Biochemist: The target is a thioesterase domain-containing protein: MPISKTKIPNKMLSQDHFSSWLGIEIISVEIGRVKVGMTIRKEMLNSMGKAHGGISYSLADTAFGFSANTHGKYAVSIETSINHIEALEEGDYITAEAVTDVSKKKVGFNIVEVKRGDQLVALFKGVVYRTSKDWE

The starting antibody Fv, numbered sequentially along each chain, is: VH: QVQLVQSGAEVKKPGASVKVSCKASGYTNTFYQLNWMRQAPGQGLEWMGWILPYVGRPTYADKFQGRVTFTLDTSISTAYMELSRLRSDDTAVYYCARTERRKLGFAYWGQGTLVTVSS VL: DVVMTQSPLSLPVTLGQPASISCRSSQSLQQGNRRNYLHWYLQKPGQSPQLLIYLGSNRLSGVPDRFSGSGSGTDFTLKISRVEAEDVGVYYCMQSVQSPTTFGQGTKLEIK

Co-folded model of the target and the binder:
Amino acid sequence: MPISKTKIPNKMLSQDHFSSWLGIEIISVEIGRVKVGMTIRKEMLNSMGKAHGGISYSLADTAFGFSANTHGKYAVSIETSINHIEALEEGDYITAEAVTDVSKKKVGFNIVEVKRGDQLVALFKGVVYRTSKDWE
Amino acid sequence: QVQLVQSGAEVKKPGASVKVSCKASGYTNTFYQLNWMRQAPGQGLEWMGWILPYVGRPTYADKFQGRVTFTLDTSISTAYMELSRLRSDDTAVYYCARTERRKLGFAYWGQGTLVTVSS
Amino acid sequence: DVVMTQSPLSLPVTLGQPASISCRSSQSLQQGNRRNYLHWYLQKPGQSPQLLIYLGSNRLSGVPDRFSGSGSGTDFTLKISRVEAEDVGVYYCMQSVQSPTTFGQGTKLEIK
Repeated sequence: MPISKTKIPNKMLSQDHFSSWLGIEIISVEIGRVKVGMTIRKEMLNSMGKAHGGISYSLADTAFGFSANTHGKYAVSIETSINHIEALEEGDYITAEAVTDVSKKKVGFNIVEVKRGDQLVALFKGVVYRTSKDWE
Repeated sequence: QVQLVQSGAEVKKPGASVKVSCKASGYTNTFYQLNWMRQAPGQGLEWMGWILPYVGRPTYADKFQGRVTFTLDTSISTAYMELSRLRSDDTAVYYCARTERRKLGFAYWGQGTLVTVSS
Repeated sequence: DVVMTQSPLSLPVTLGQPASISCRSSQSLQQGNRRNYLHWYLQKPGQSPQLLIYLGSNRLSGVPDRFSGSGSGTDFTLKISRVEAEDVGVYYCMQSVQSPTTFGQGTKLEIK
């Protein structure tokens, strides 16, 4: 039975133990546009008392994967990059909103903005390869 | 002490363009996210957009999309706002302002640049 | 867009008396934490706006303690416990929870 494209991110999150451990929540879903959020916890801090860079990357990567899969095919990451702009503190709530920027038959390009309120804290770009397998 | 110093007042005719500069000075090596606002005479503040100095990527408010351009010259710590196809209702004081990352409000403001558009 | 509504728009006050300014938003200024992405500015006559209160209730360094911010979610208040002559100007609230950044219409405080 085919799954509704906008329900794919919830299915992915329900089976994603890493994202669940991080406390990632889905805020909104549209085809090619997904927003997720999380709170910075004490165990996510580095020795300088700032959030580890991997935390904002992980939130952005999750939004990216969810957005890329809303087009109905299983999509796998082939390249990602991130620019870290602002340091994050314990208790900060951050959002990542992924938008499909360019979509070709087998390759999708996505931009993800990571924000604290309306302030950009990281900029992420990702490329997926679309397999021939349909989400069910 | 961070200071934002803007270029001087300008008088323009309808249809022209204006380019306002905003120079950062003090003990900072980088531009933080720089916002542009305007204030028509006797009116409130209106956000025009911002530019991210780290990657040079602007975001424009929908009202100004297609008429405004934000640029940076990091070698002289200066940001620019160019507004084209000016109309009389573009008469306003234009401000640059910078966020302070932990406070998320605009802690530093330029002195403002009056742009008058008249025939 | 988040609509910010201030009241009153004009606030004549006797020196030494308290003043209160309301700011209401069309949607919550909180996200997944308790932080309120709401800020207060004073624009004195002939000057640029200056930040007074950030994140709902935090006074910027150098701002007198007669200024206080309170409220959460959609309803916020700026209070001045004893108005002084230097407090004259236009007060704006601003939200930073989502783009576009939006301001209230302004409240003009003047000494009567």

Structural biologist: All structures and binding changes here are computed predictions, not measurements.

Biochemist: Take H: and L: for the heavy and light chains, and unprefixed residues as the target's. Following H:Y54G/H:T99L/H:R101W, how does binding compare with the start?

Structural biologist: It is predicted to be far worse. H:R101 originally makes a backbone hydrogen bond to R116, despite lying near the positive K50, while H:Y54 and H:T99 only graze H84 and Q119. The variant has no reliable pose, so contacts cannot explain the drop.

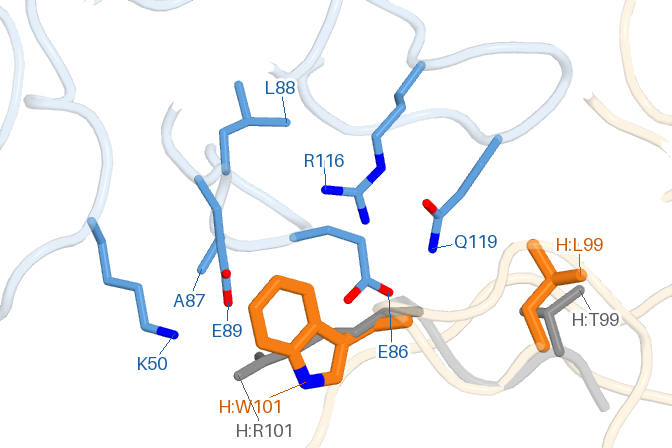
H:R101W and H:T99L near K50, E86, E89, R116 and Q119, with old side chains gray, new ones orange and target residues blue. Only one of the repeated predictions is pictured each time, with dashes for its possible hydrogen bonds; some don't hold up in repeat predictions, and the text doesn't count them.

Biochemist: Suppose someone swaps in H:F31L/L:V97L. Is that an upgrade?

Structural biologist: No, a large predicted downgrade from the start. H:F31 has no stable contact there, and L:V97 just brushes G117 and D118. The variant cannot be placed confidently, and those sparse contacts don't say why.

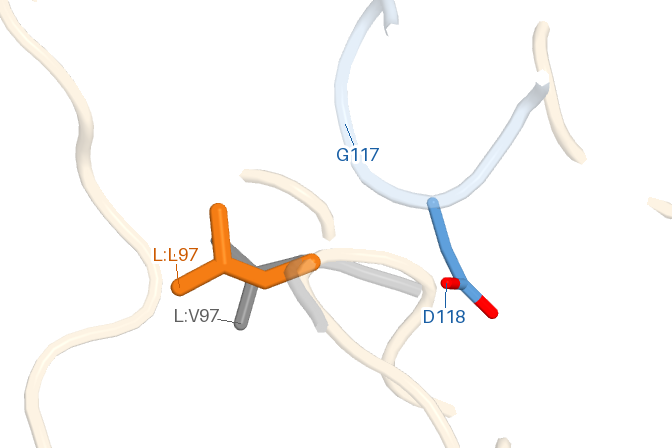
L:V97L beside G117 and D118.

Biochemist: In which direction does H:R102K/L:N33K/L:V97L push binding?

Structural biologist: Sharply downward in the prediction, so the start remains the current lead. H:R102 forms a salt bridge with E89, and L:N33 hydrogen-bonds to the G91 backbone and rests against Y93. Lysines may not reproduce that geometry, but the variant's pose is too uncertain to tell.

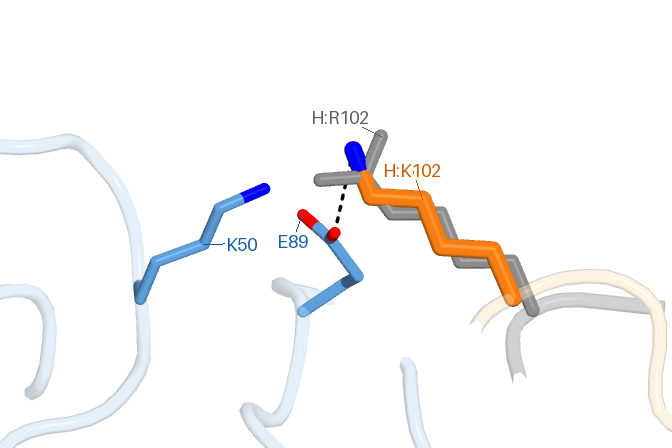
H:R102K with K50 and E89.

Biochemist: Does H:Q33Y/H:L104G/L:Q98E outperform the current lead?

Structural biologist: Yes, by a wide predicted margin, and all three mutations carry forward. Where H:Q33 only skims D118, Q119 and L120, tyrosine hydrogen-bonds to E113 and lies against K115. A hydroxyl-tipped ring plausibly suits a carboxylate beside a long lysine chain. H:G104 gives up leucine's packing against R116 and Q119, and L:E98 loses a faint touch on D118. Elsewhere, H:V55 gains L123 while L:N33 lets go of G91 and Y93. This step cannot credit any one mutation.

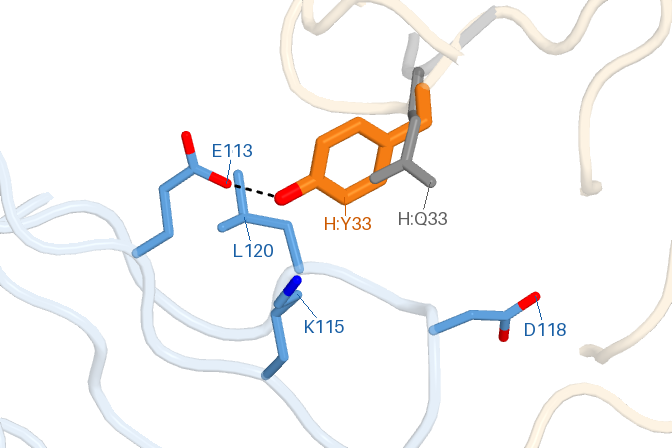
H:Q33Y among E113, K115, D118 and L120, with the old binder laid onto the new pose.

Biochemist: How would you describe the impact of H:V55T?

Structural biologist: Positive, by prediction, making this the current lead. Valine sits against L123, whereas the similarly shaped but more polar threonine only grazes I111 and L123. The contacts don't account for the gain.

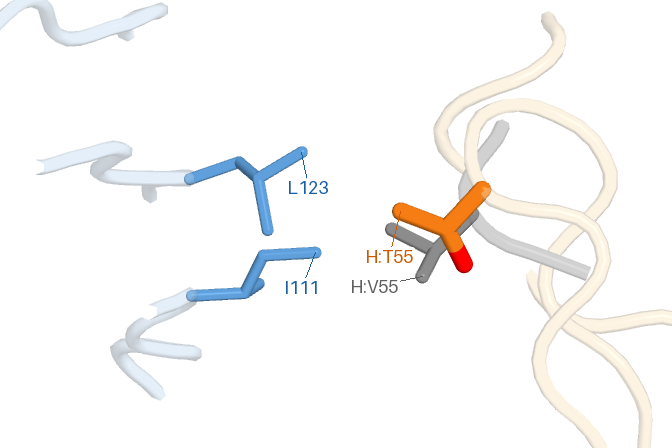
H:V55T next to I111 and L123.

Biochemist: Estimate whether H:Y32N/L:S96Y improves, impairs or maintains binding.

Structural biologist: It is expected to impair it. H:Y32 leans on I85 and hydrogen-bonds to E86; asparagine, probably too short, does neither. L:Y96 still touches D118 but loses serine's backbone hydrogen bond to it. New salt bridges from H:R57 to D101 and H:R101 to E86 apparently don't compensate.

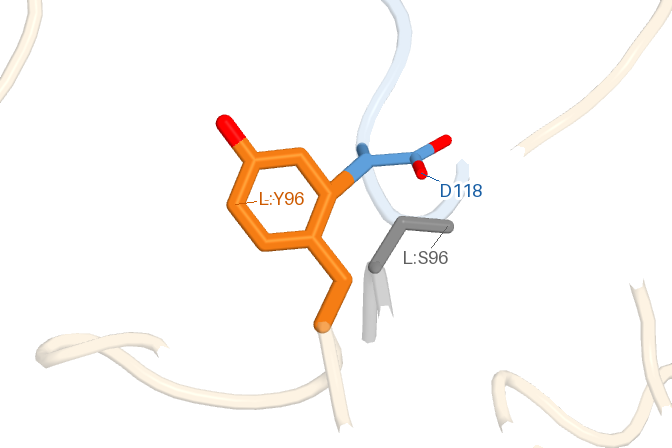
L:S96Y beside D118.

Biochemist: Following L:Q31F/L:S96K, how does the binder compare with the current lead?

Structural biologist: Its modelled binding is worse. L:Q31 rests against Y93, but phenylalanine finds no lasting partner. L:K96 trades the backbone hydrogen bond with D118 for a salt bridge, and L:R35 gains one with E89. Again, added charge pairs seem not to repay the lost contacts.

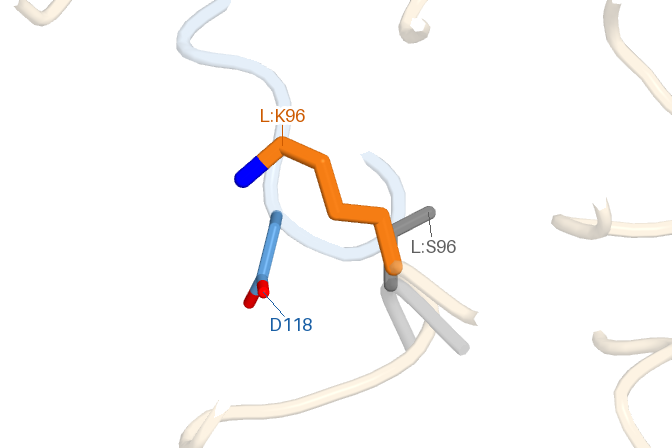
L:S96K beside D118.

Biochemist: Would swapping in H:F31L/H:E100D/H:R102K be an upgrade?

Structural biologist: No, a steep computed downgrade. In the current lead, H:F31 nestles among N83, I85, L120 and L123; leucine reaches only I85 and L120, suggesting this largely hydrophobic patch prefers a broad ring. H:K102 loses arginine's backbone hydrogen bond to E86, while H:D100, like glutamate, hardly meets Q119. H:Y32 also slips off I85 and L:S96 loses its backbone bond to D118, although H:R101 gains bonds to E86 and Q119. The blame may be shared.

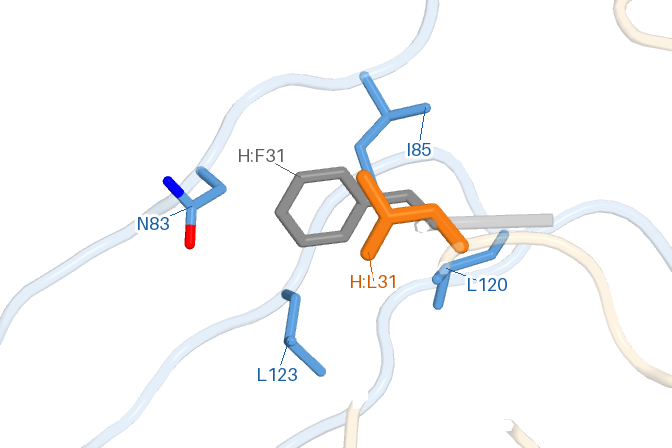
H:F31L among N83, I85, L120 and L123.

Biochemist: Which way does H:L52R/H:Y54N/H:R101Y push binding?

Structural biologist: Far downward, the model predicts. H:L52 and H:Y54 cover L120 and L123, while H:R101 only brushes I85 and E86. Putting charged and polar groups against those leucines could be costly, but no dependable pose emerges to confirm it.

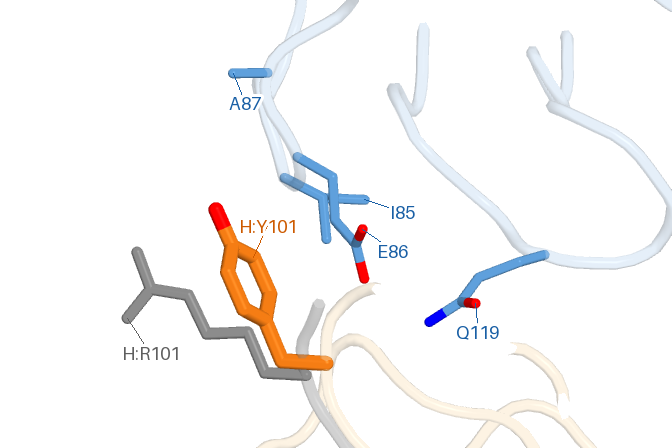
H:R101Y near I85, E86, A87 and Q119, with the variant laid onto the earlier design's pose.

Biochemist: Is it correct to say that H:Y33A outperforms the current lead?

Structural biologist: No, it is predicted to underperform badly. The tyrosine hydrogen-bonds to E113 and K115 and lies along K115. Alanine has neither ring nor hydroxyl, and the variant cannot be positioned reliably. As a lone mutation, it shows how much the current lead depends on H:Y33.

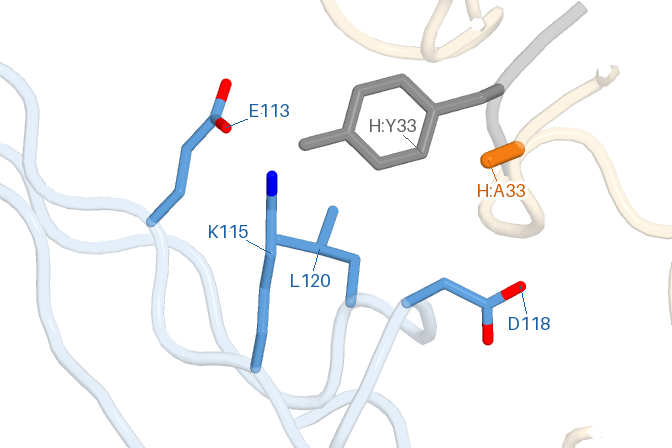
H:Y33A with E113, K115, D118 and L120.

Biochemist: What impact does H:Y54G have on binding?

Structural biologist: Negative, according to the prediction. Tyrosine presses against L123, and glycine leaves that contact empty, which probably explains the decline. H:Y33 picks up L120, but L:N33 loses packing against G91.

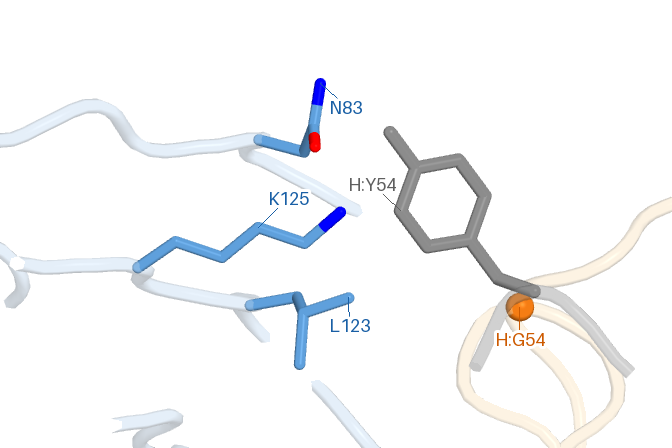
H:Y54G near N83, L123 and K125.

Biochemist: Would you estimate that H:Y54E/L:V97L improves, impairs or maintains binding?

Structural biologist: It improves predicted binding, and both mutations join the current lead. Unlike glycine, glutamate keeps the L123 contact, presumably through its methylene groups. Its charge might suit nearby K125, though no salt bridge appears. L:L97 merely skims G117, and L:S96 loses its backbone bond with D118, so the contacts leave the gain unexplained. Neither mutation is isolated, and L:V97L also appears in two losing steps.

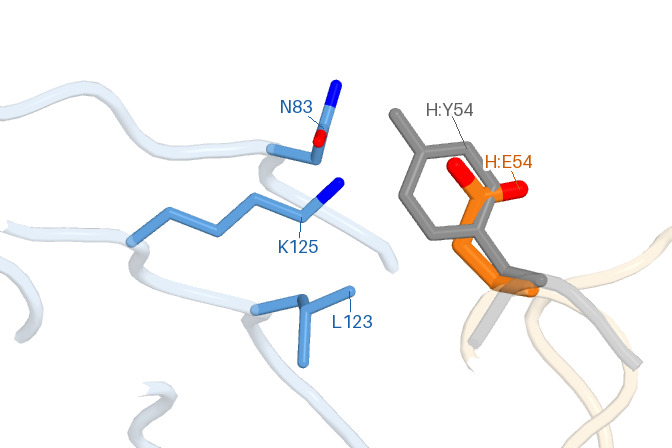
H:Y54E near N83, L123 and K125.

Biochemist: After H:W50R/L:Y37Q, how does binding compare with the current lead?

Structural biologist: It is predicted to be comparable, and neither mutation is kept. H:R50 replaces tryptophan's packing against D118 with a salt bridge, but brings positive charge near K115. L:Q37 exchanges tyrosine's contacts with R116 and G117 for a hydrogen bond to Q119. Among other shifts, L:Q31 gains a bond to the Y93 backbone while L:N33 loses G91. The trades appear to cancel.

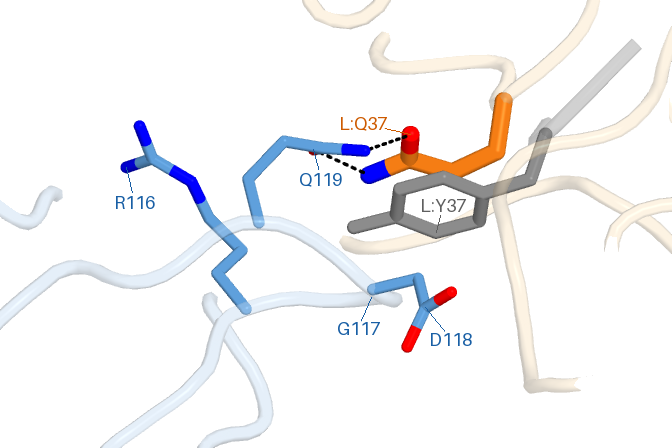
L:Y37Q beside R116, G117, D118 and Q119.

Biochemist: Suppose H:Y32F/L:G32E goes in. Is that an upgrade?

Structural biologist: No, a large predicted downgrade. H:Y32 contacts I85 and hydrogen-bonds to E86, and phenylalanine lacks its hydroxyl. L:G32 lies at the fringe of G91 and Y93, where glutamate might crowd the loop or repel D92. Without a trustworthy pose, either mutation could be responsible.

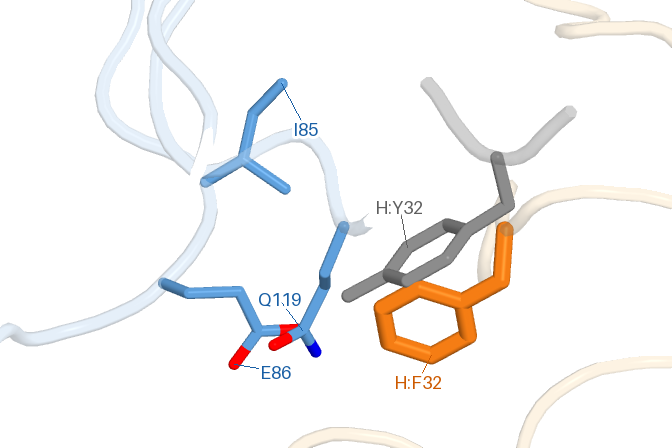
H:Y32F with I85, E86 and Q119.

Biochemist: Which design comes out best overall?

Structural biologist: The one carrying H:Q33Y/H:Y54E/H:V55T/H:L104G/L:V97L/L:Q98E. It has a confidently modelled interface and is predicted to bind far better than the start.

Its sequence is: VH: QVQLVQSGAEVKKPGASVKVSCKASGYTNTFYYLNWMRQAPGQGLEWMGWILPETGRPTYADKFQGRVTFTLDTSISTAYMELSRLRSDDTAVYYCARTERRKGGFAYWGQGTLVTVSS VL: DVVMTQSPLSLPVTLGQPASISCRSSQSLQQGNRRNYLHWYLQKPGQSPQLLIYLGSNRLSGVPDRFSGSGSGTDFTLKISRVEAEDVGVYYCMQSLESPTTFGQGTKLEIK

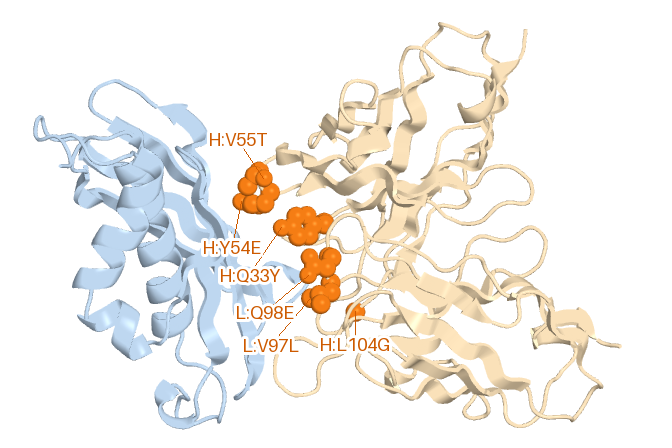
The whole final complex, with the target pale blue, the binder pale orange and side chains that differ from the start as orange spheres.

Biochemist: What does this target want from a binder?

Structural biologist: The predictions favor an aromatic run in the first heavy-chain binding loop. H:Y33, pairing with E113 and K115, has the clearest support. Combined mutations also point to a broad ring at H:31, over N83, I85, L120 and L123, and to tyrosine at H:32, for I85 and E86.

Alongside, they favor H:L52 against L120, a side chain at H:54 that reaches L123, as glutamate does, and threonine over valine at H:55, which contacts I111 and L123 in the final design. The interface also uses backbone bonds from H:R102 to E86 and H:K103 to Q119, plus L:Q31 on Y93, L:N33 on G91, L:R35 pairing with D92 and the small L:S96 at D118.

They disfavor stripping the side chain from H:33 or H:54 and, less conclusively, shrinking H:F31 or H:Y32 or enlarging L:S96. Variants that gain salt bridges while surrendering packing or hydrogen bonds bring no predicted improvement.